The target was a secreted protein or lipoprotein from Streptomyces, and the binder was a nanobody (VHH). The site spanned helices, strands and loops of the target, mixing hydrophobic patches with exposed charges.

Target sequence: MAKSEAVATYEQYWEEMERLYADSHNNGTGLKQFAAGAALAGAKADSKAMHDKGNLITGTVAVGTPTVTKVDIDRRIPNVMISSCLDITNWKVVESGTKKALPLPKDRLTKYVVVSTVERWPEGWRVIKDEPQGTKC

Starting nanobody: EVQLVESGGGVVQPGRSLRLSCAASGFTIGVYYMHWVRQAPGKGLEWIGNIGRLEITDYNPSLKSLVTISRDDSTNTLYLQMNSLRAEDTAIYYCARSRYGDSELDYWGKGTLVTVSS

This is the structural model for those sequences.
């Protein structure tokens, strides 16, 4: 079903984000299969800037049970909006050479709602934008 | 609605330090990139730096030794610490938001004026 395919794409997008952040040699080739637009360009630029300073983000991310909240078929390229609870509790910032973890504030926001726009392209679905809402979940 | 309100500007003597604040409402600053940008009289915008998720900071190389950006997630407030102020640091200081470090600044504060003058 179209909604389940979009959700699967969203889940794969975050798996590729993990790989992108954790490896300074990752150029986003895997992410490109599941992302486009601002989501792809922004993630690649952010990971490159972080990696150029000698830092990586390691650890897993959980996306909860992503839910399609809107379907917009009146557009030239159909899209859906997906709401999920993004959980980055397990993310660490590490120095790439030493693998030493940098301290993080203990009161940091680690679980929060993200709303994402996923477009239906002929070659498959693509996450084109994600927007953190900041609402705890 | 998203709002950003800078404060802490004023007249300071050269060589002193100053901390500016930016109170955010309508969103959570810890999940965006937050930026400081300044504009000296008659000059263009000069990016000072930003702070992103996990408090990862990035700075304009020419200002890196003089400024520190931090935030307090519990009060939703962004800070700019400026040290060893000089006359050329006289400017309107703005805070701004973006989704990504290199993306468009989508919301801006109205600015706070810092005048460095003996």
């Amino acid at each position: 079903m179209a909604k389940s395919e979009a959700v699967a794409t969203y889940e794969q997008y975050w798996e590729e984000m993990e790989r992108l952040y954790a490896d300074s040699h990752n150029n986003g080739t895997g992410l490109k299969q599941f992302a486009a637009g601002a989501a792809l360009a922004g993630a690649k630029a952010d990971s490159k800037a972080m990696h150029d300073k000698g830092n990586l983000i390691t650890g897993t991310v959980a996306v909860g049970t992503p839910t399609v909240t809107k379907v917009d078929i009146d557009r030239r390229i159909p899209n859906v909006m997906i709401s999920s609870c993004l959980d980055i509790t397990n993310w660490k910032v590490v120095e790439s050479g030493t693998k030493k973890a940098l301290p993080l504030p203990k009161d940091r926001l680690t679980k929060y709602v993200v709303v994402s726009t996923v477009e239906r392209w002929p070659e498959g679905w693509r996450v084109i934008k994600d927007e953190p809402q900041g609402t705890k979940c | 609605e998203v709002q950003l309100v800078e404060s802490g500007g004023g007249v300071v003597q050269p060589g002193r330090s100053l901390r500016l604040s930016c109170a955010a409402s309508g969103f959570t600053i810890g999940v965006y990139y937050m930026h400081w940008v300044r504009q000296a009289p008659g000059k263009g915008l000069e990016w000072i730096g930003n702070i992103g998720r996990l408090e990862i900071t990035d700075y304009n190389p020419s200002l890196k030794s003089l400024v520190t950006i931090s935030r307090d997630d519990s009060t939703n407030t962004l800070y700019l610490q400026m040290n060893s102020l000089r006359a050329e640091d006289t400017a309107i200081y703005y805070c701004a938001r973006s989704r990504y470090g290199d993306s468009e600044l989508d919301y801006w504060g109205k600015g706070t004026l810092v005048t460095v003058s003996s």

Residues are numbered sequentially along each chain, not by an antibody scheme. At the start, CDR1 lay against target Y112 and P132, CDR2 covered a hydrophobic patch around target M50, I57 and V93, and CDR3 reached target D46 and D130. All structures and changes in binding described here were computed from predicted interfaces, and none was measured. Each design was made from the current lead and compared with it, beginning with the starting nanobody.

## Design 1: R99->N

Binder R99, in CDR3, formed a salt bridge with target D130, hydrogen-bonded to its backbone and rested against P132. With asparagine in its place, the design was predicted to bind far worse. No reliable pose emerged, but asparagine is short and neutral, so it probably could replace neither the reach nor the charge of arginine.

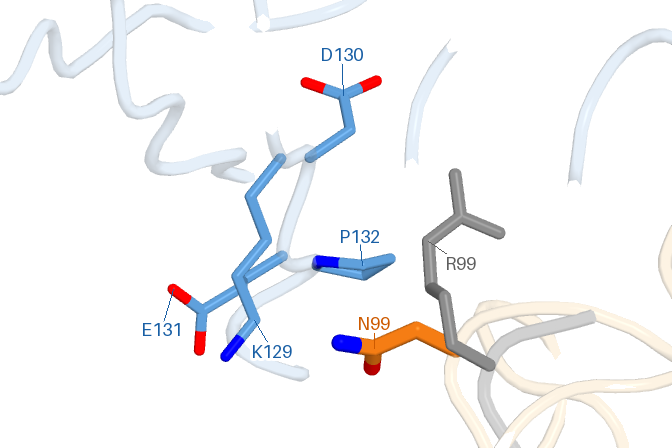
R99->N beside target D130 and P132, with the old side chain in gray, the new one in orange and target residues in blue. Each close-up shows one of several predicted models, with close polar atoms joined by dashes; the text follows the consensus of the predictions, so the two can differ.

## Design 2: V31->Q

Glutamine replaced V31 of CDR1, which sat against target Y112 and P132. The modelled interaction became much weaker, and the nanobody could not be placed with confidence. A longer, polar side chain was presumably a poor match for the nonpolar faces of these two rings.

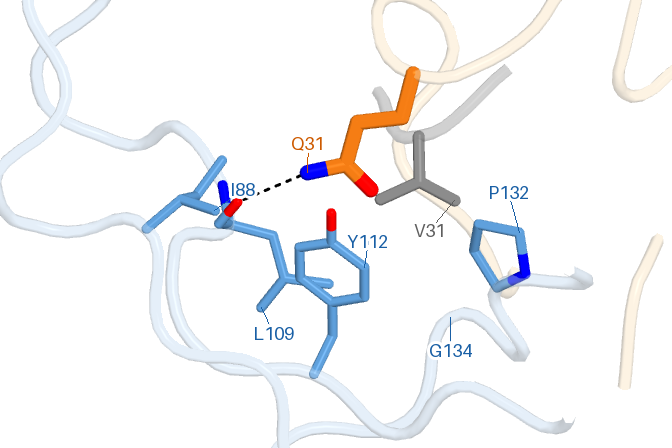
V31->Q with target L109, Y112 and P132.

## Design 3: Y100->T

In CDR3, Y100 lay along a target helix, touching A38, G42 and D46. Changing it to threonine gave a design that was far inferior by the score. The resulting pose was uncertain. Alanine and glycine leave a helix surface flat, and a broad ring likely covered it in a way that short, branched threonine could not.

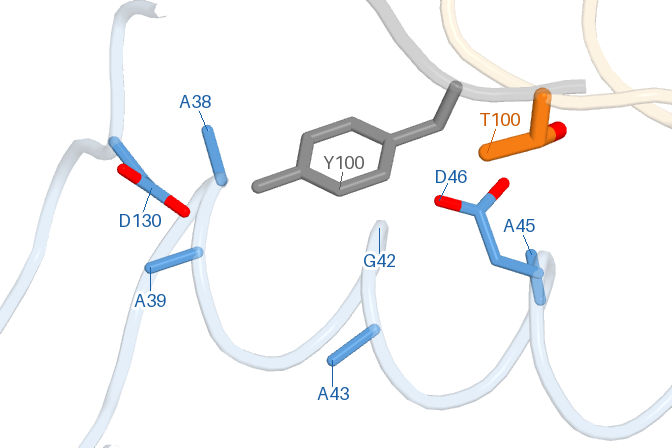
Y100->T with target A38, G42 and D46.

## Design 4: Y100->R

The same binder tyrosine, on target A38, G42 and D46, was next exchanged for arginine. Predicted binding was much worse, with no dependable set of contacts. Arginine could in principle pair with a nearby aspartate, but length and positive charge apparently did not substitute for the aromatic ring.

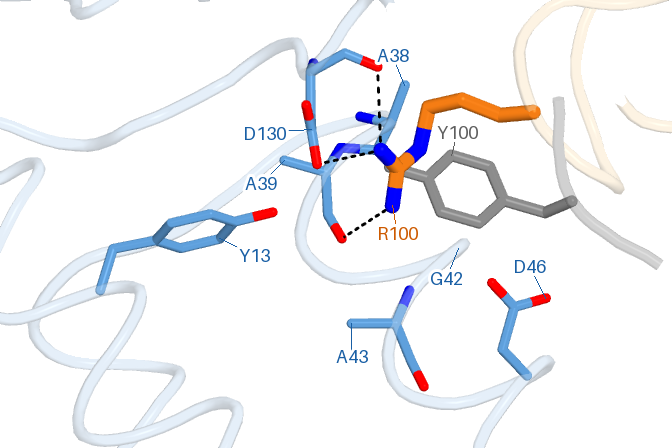
Y100->R with target G42, D46 and D130.

## Design 5: Y32->D

Y32 of CDR1, which donated a hydrogen bond to the backbone of target P132, became aspartate. The modelled interaction weakened greatly, and the complex had no convincing arrangement. Aspartate is much shorter and, when charged, cannot donate a hydrogen bond, which may account for the loss.

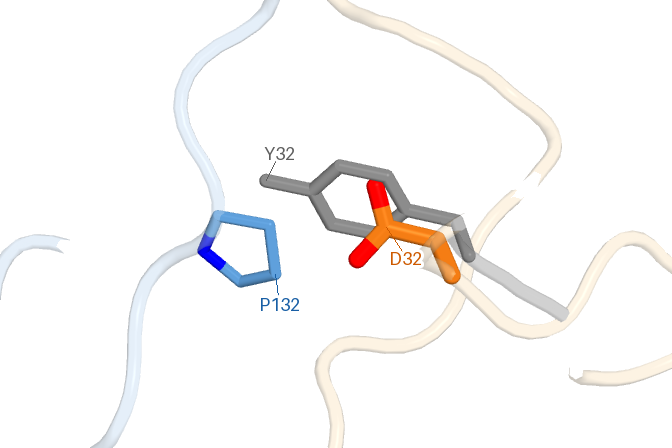
Y32->D beside target P132.

## Design 6: V31->S

This edit put serine in place of binder V31, the residue touching target Y112 and P132. The design was far inferior by the score and gave no trustworthy pose. One plausible reason is that a hydroxyl pressed against these rings would give up its water without finding a good partner.

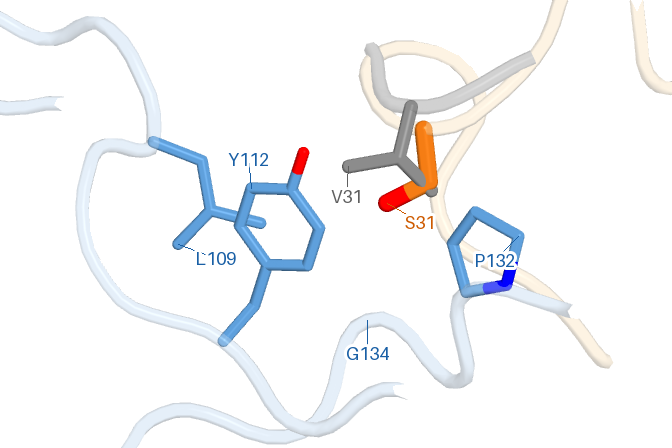
V31->S, laid onto the earlier design's pose, with target L109, Y112 and P132.

## Design 7: R99->H

Histidine was substituted for binder R99, the partner of target D130 and a neighbour of P132. The design was predicted to bind much worse, so the starting nanobody remained the current lead. Its placement was unresolved. Like asparagine, histidine is shorter than arginine and mostly uncharged, which again suggested that target D130 needed a long, positive partner.

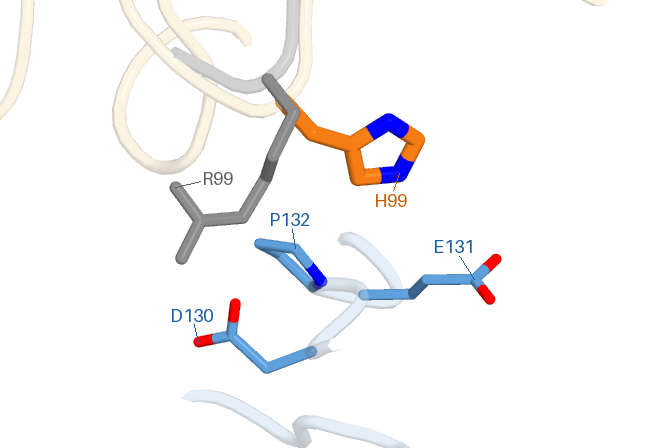
R99->H with target D130, E131 and P132.

## Design 8: V31->A

Binder V31, against target Y112 and P132, was trimmed to alanine. The modelled interaction became stronger, and this design became the current lead. A31 kept both contacts, while framework residue D73 gained a hydrogen bond to the backbone of target L109. A methyl group may have let the nanobody settle more closely while keeping the position nonpolar, as serine had not.

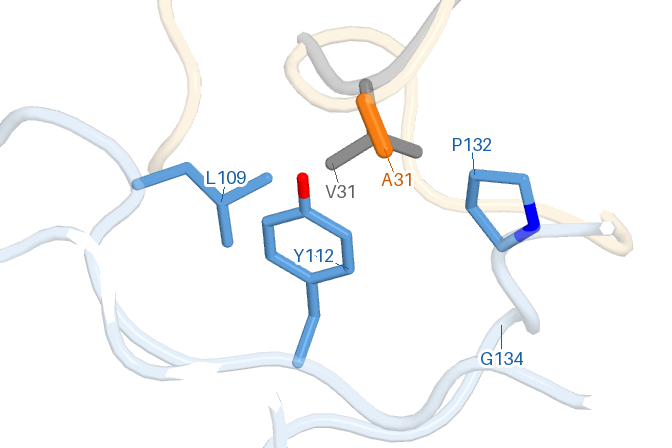
V31->A with target L109, Y112 and P132.

## Design 9: Y100->G

In the current lead, binder Y100 touched target G42 and D46 and hydrogen-bonded to D130. Replacing it with glycine made predicted binding far worse. No pose could be assigned reliably. Removing the side chain probably left the helix uncovered and may have loosened CDR3, in keeping with the need for a ring suggested by threonine and arginine.

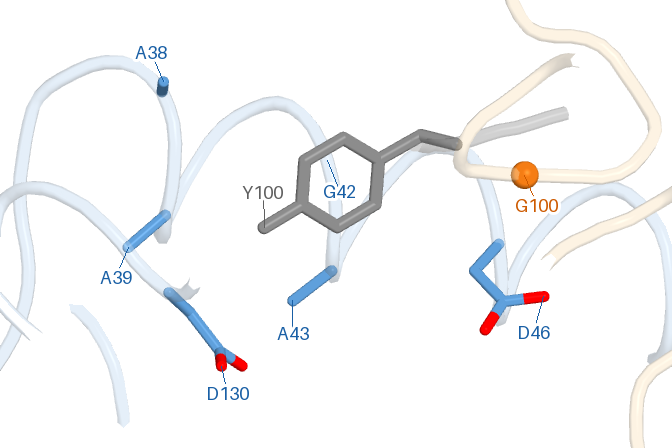
Y100->G with target G42, D46 and D130.

## Design 10: L54->T

Threonine replaced L54 of CDR2, which was nestled among target I57, W91, V93 and L104. By the score the design was greatly inferior, and its binding geometry was left in doubt. These hydrophobic surroundings suit leucine, and a shorter, partly polar residue likely filled them poorly.

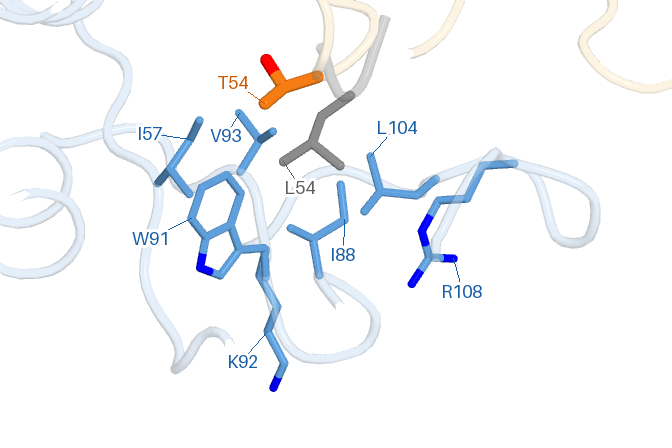
L54->T, laid onto the earlier design's pose, with target I57, W91, V93 and L104.

## Design 11: I56->L

Nearby in CDR2, I56 contacted target M50 and V93 and was changed to its isomer, leucine. The design was predicted to bind better and became the current lead, now carrying A31 and L56. Leucine touched the same target residues, so the contacts alone did not explain the gain. Moving the branch point away from the backbone may have eased the fit.

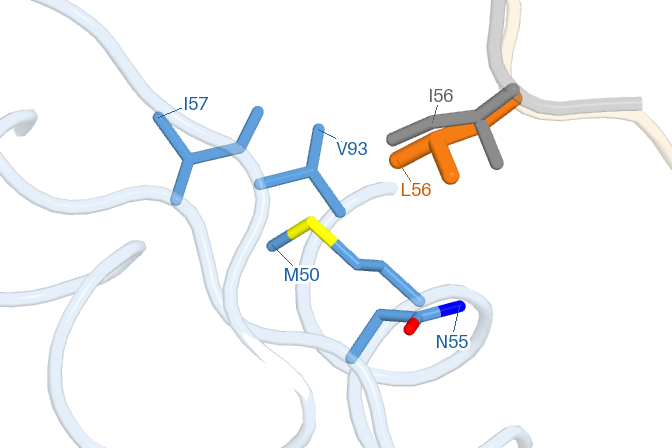
I56->L with target M50, N55, I57 and V93.

## Design 12: T28->L

T28 of CDR1, which only grazed target L109, Q133 and G134, was changed to leucine. The modelled interaction became much stronger, and the edit joined A31 and L56 in the current lead. L28 lay against target L109, G134, T135 and K136, and binder L56 picked up a contact with target N55. The longer, nonpolar side chain appeared to bridge a gap to these target loops, turning a loose edge into a packed surface.

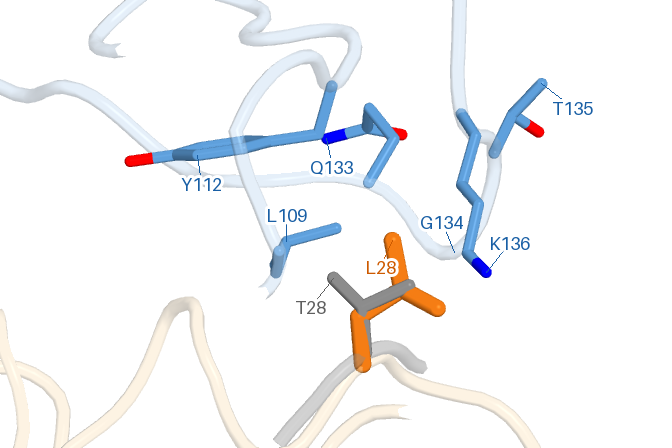
T28->L with target L109, G134, T135 and K136.

## Design 13: L28->E

Binder L28, spanning target L109, G134, T135 and K136, was in turn replaced by glutamate. The design was inferior by the score, and leucine stayed. E28 still touched target L109 and K136 but lost G134 and T135, and it formed no salt bridge with the lysine. Nonpolar coverage seemed to matter more here than a potentially complementary charge.

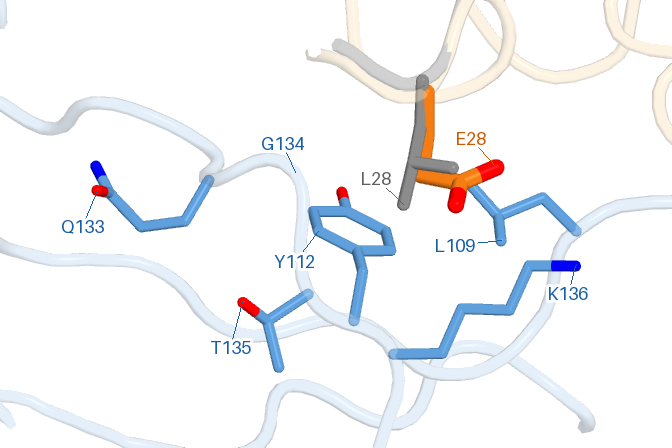
L28->E with target L109, G134, T135 and K136.

## Design 14: G30->S

G30 of CDR1 made only glancing contact with target L109. With serine there, the nanobody was predicted to bind worse. S30 engaged that leucine no more than glycine had. Elsewhere, binder L28 traded target T135 for Y112, and binder R53 lost target I57. The added side chain may have altered the loop's shape, shifting other contacts without contributing its own.

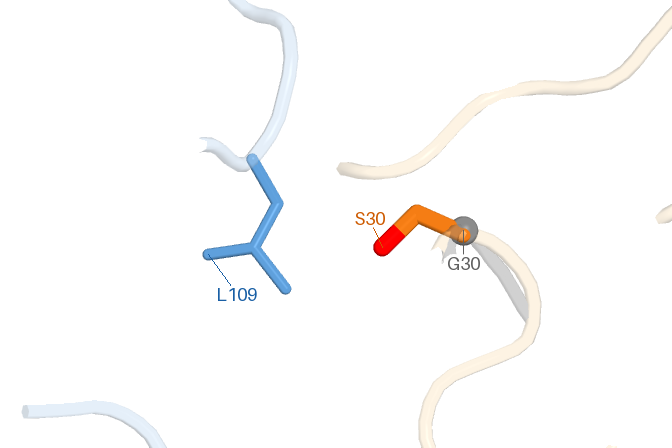
G30->S beside target L109.

## Design 15: A31->R

Arginine took the place of binder A31, whose methyl group met target Y112 and P132. The modelled interaction was far weaker, and no credible pose was found. A long, charged residue probably could not fit a spot where even valine had been less favorable than alanine.

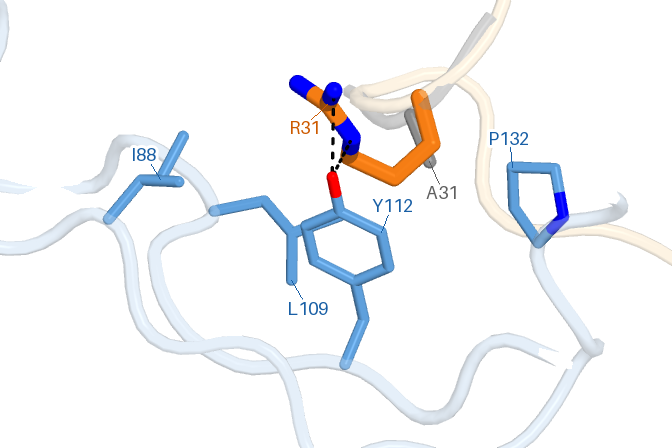
A31->R with target I88, L109, Y112 and P132.

## Design 16: D58->S

D58 of CDR2, which formed a salt bridge with target K53, became serine. Predicted binding was about the same, and the current lead kept D58. S58 hydrogen-bonded to the same lysine, while binder L56 lost its contact with target N55. One polar link apparently stood in for another, as can happen when a salt bridge is exposed to water.

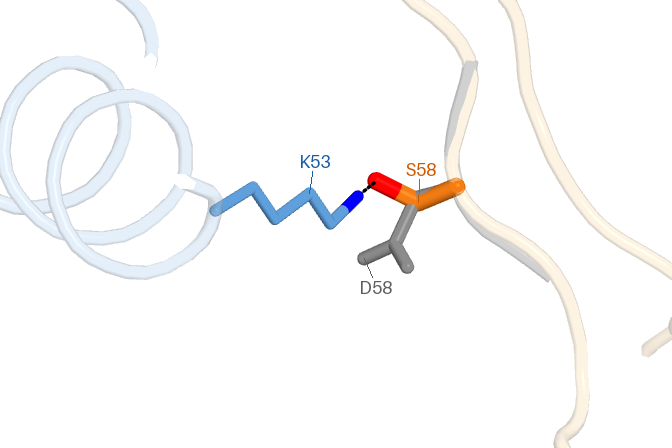
D58->S beside target K53.

## Design 17: R53->W

In the current lead, R53 of CDR2 leaned on target I57 and W91 and hydrogen-bonded to Y112. A design with tryptophan there was roughly level by the score and was not carried forward. W53 contacted target W14, Y21, I57, I88 and W91, with a hydrogen bond to Y21 instead of Y112. The contacts did not explain why broader packing brought no gain, though the cost of accommodating a rigid ring may have offset it.

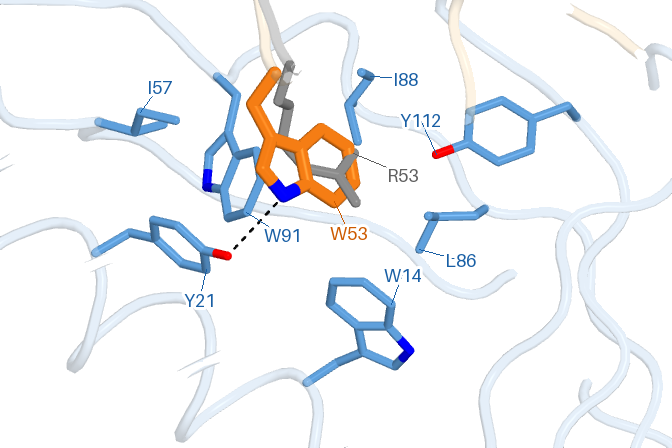
R53->W with target W14, Y21, I57, I88, W91 and Y112.

## Design 18: A31->M

Binder A31, against target Y112 and P132, was changed to methionine. The design was predicted to bind far worse. M31 kept both contacts and added target L109, and binder D58 gained packing against target K53. However, binder L28, L56 and D73 lost their contacts with target T135, N55 and R108, respectively. The extra bulk likely nudged the nanobody out of position, suggesting that this residue had to be small as well as nonpolar.

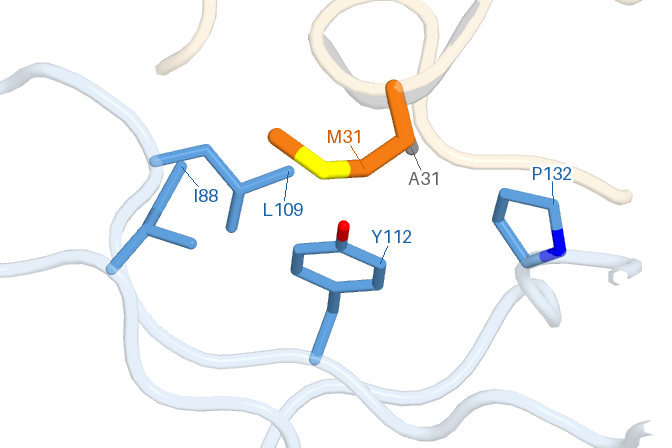
A31->M with target I88, L109, Y112 and P132.

## The final design

The best design overall was design 12, which combined V31->A, I56->L and T28->L. It was predicted to bind far better than the starting nanobody, and its interface was modelled with confidence.

Final sequence: EVQLVESGGGVVQPGRSLRLSCAASGFLIGAYYMHWVRQAPGKGLEWIGNIGRLELTDYNPSLKSLVTISRDDSTNTLYLQMNSLRAEDTAIYYCARSRYGDSELDYWGKGTLVTVSS

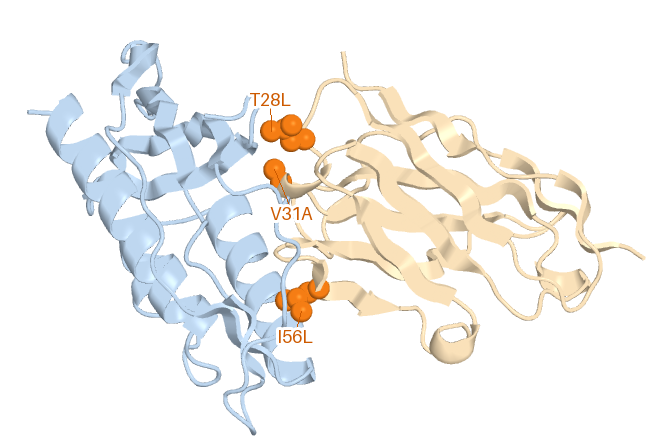
The whole final complex, with the target in pale blue, the binder in pale orange and the side chains that differ from the start as orange spheres.

## What this target wants from a binder

In CDR1, the predictions favored leucine at position 28, reaching target L109 and G134 to K136, over threonine or glutamate. They preferred glycine to serine at 30, and tyrosine to aspartate at 32, beside the backbone of target P132. Position 31 was best small and nonpolar against target Y112 and P132, with alanine ahead of valine.

In CDR2, they favored leucines at 54 and 56 on the hydrophobic patch around target V93. Position 53 accepted arginine or tryptophan, and position 58 accepted aspartate or serine opposite target K53. In CDR3, they favored a long, positive arginine at 99 for target D130 and an aromatic tyrosine at 100 along the helix. Binder Y33 and G101 also hydrogen-bonded to target D46, and framework D73 and S74 to target L109 and D107, although no edit tested these.

The changes to avoid, by these predictions, were bulk or polarity at binder position 31, a short polar residue at 32 or 54, and loss of R99 or Y100. Additional contacts did not always help. The predicted gains came from adjusting the size and shape of nonpolar side chains while leaving those anchors in place.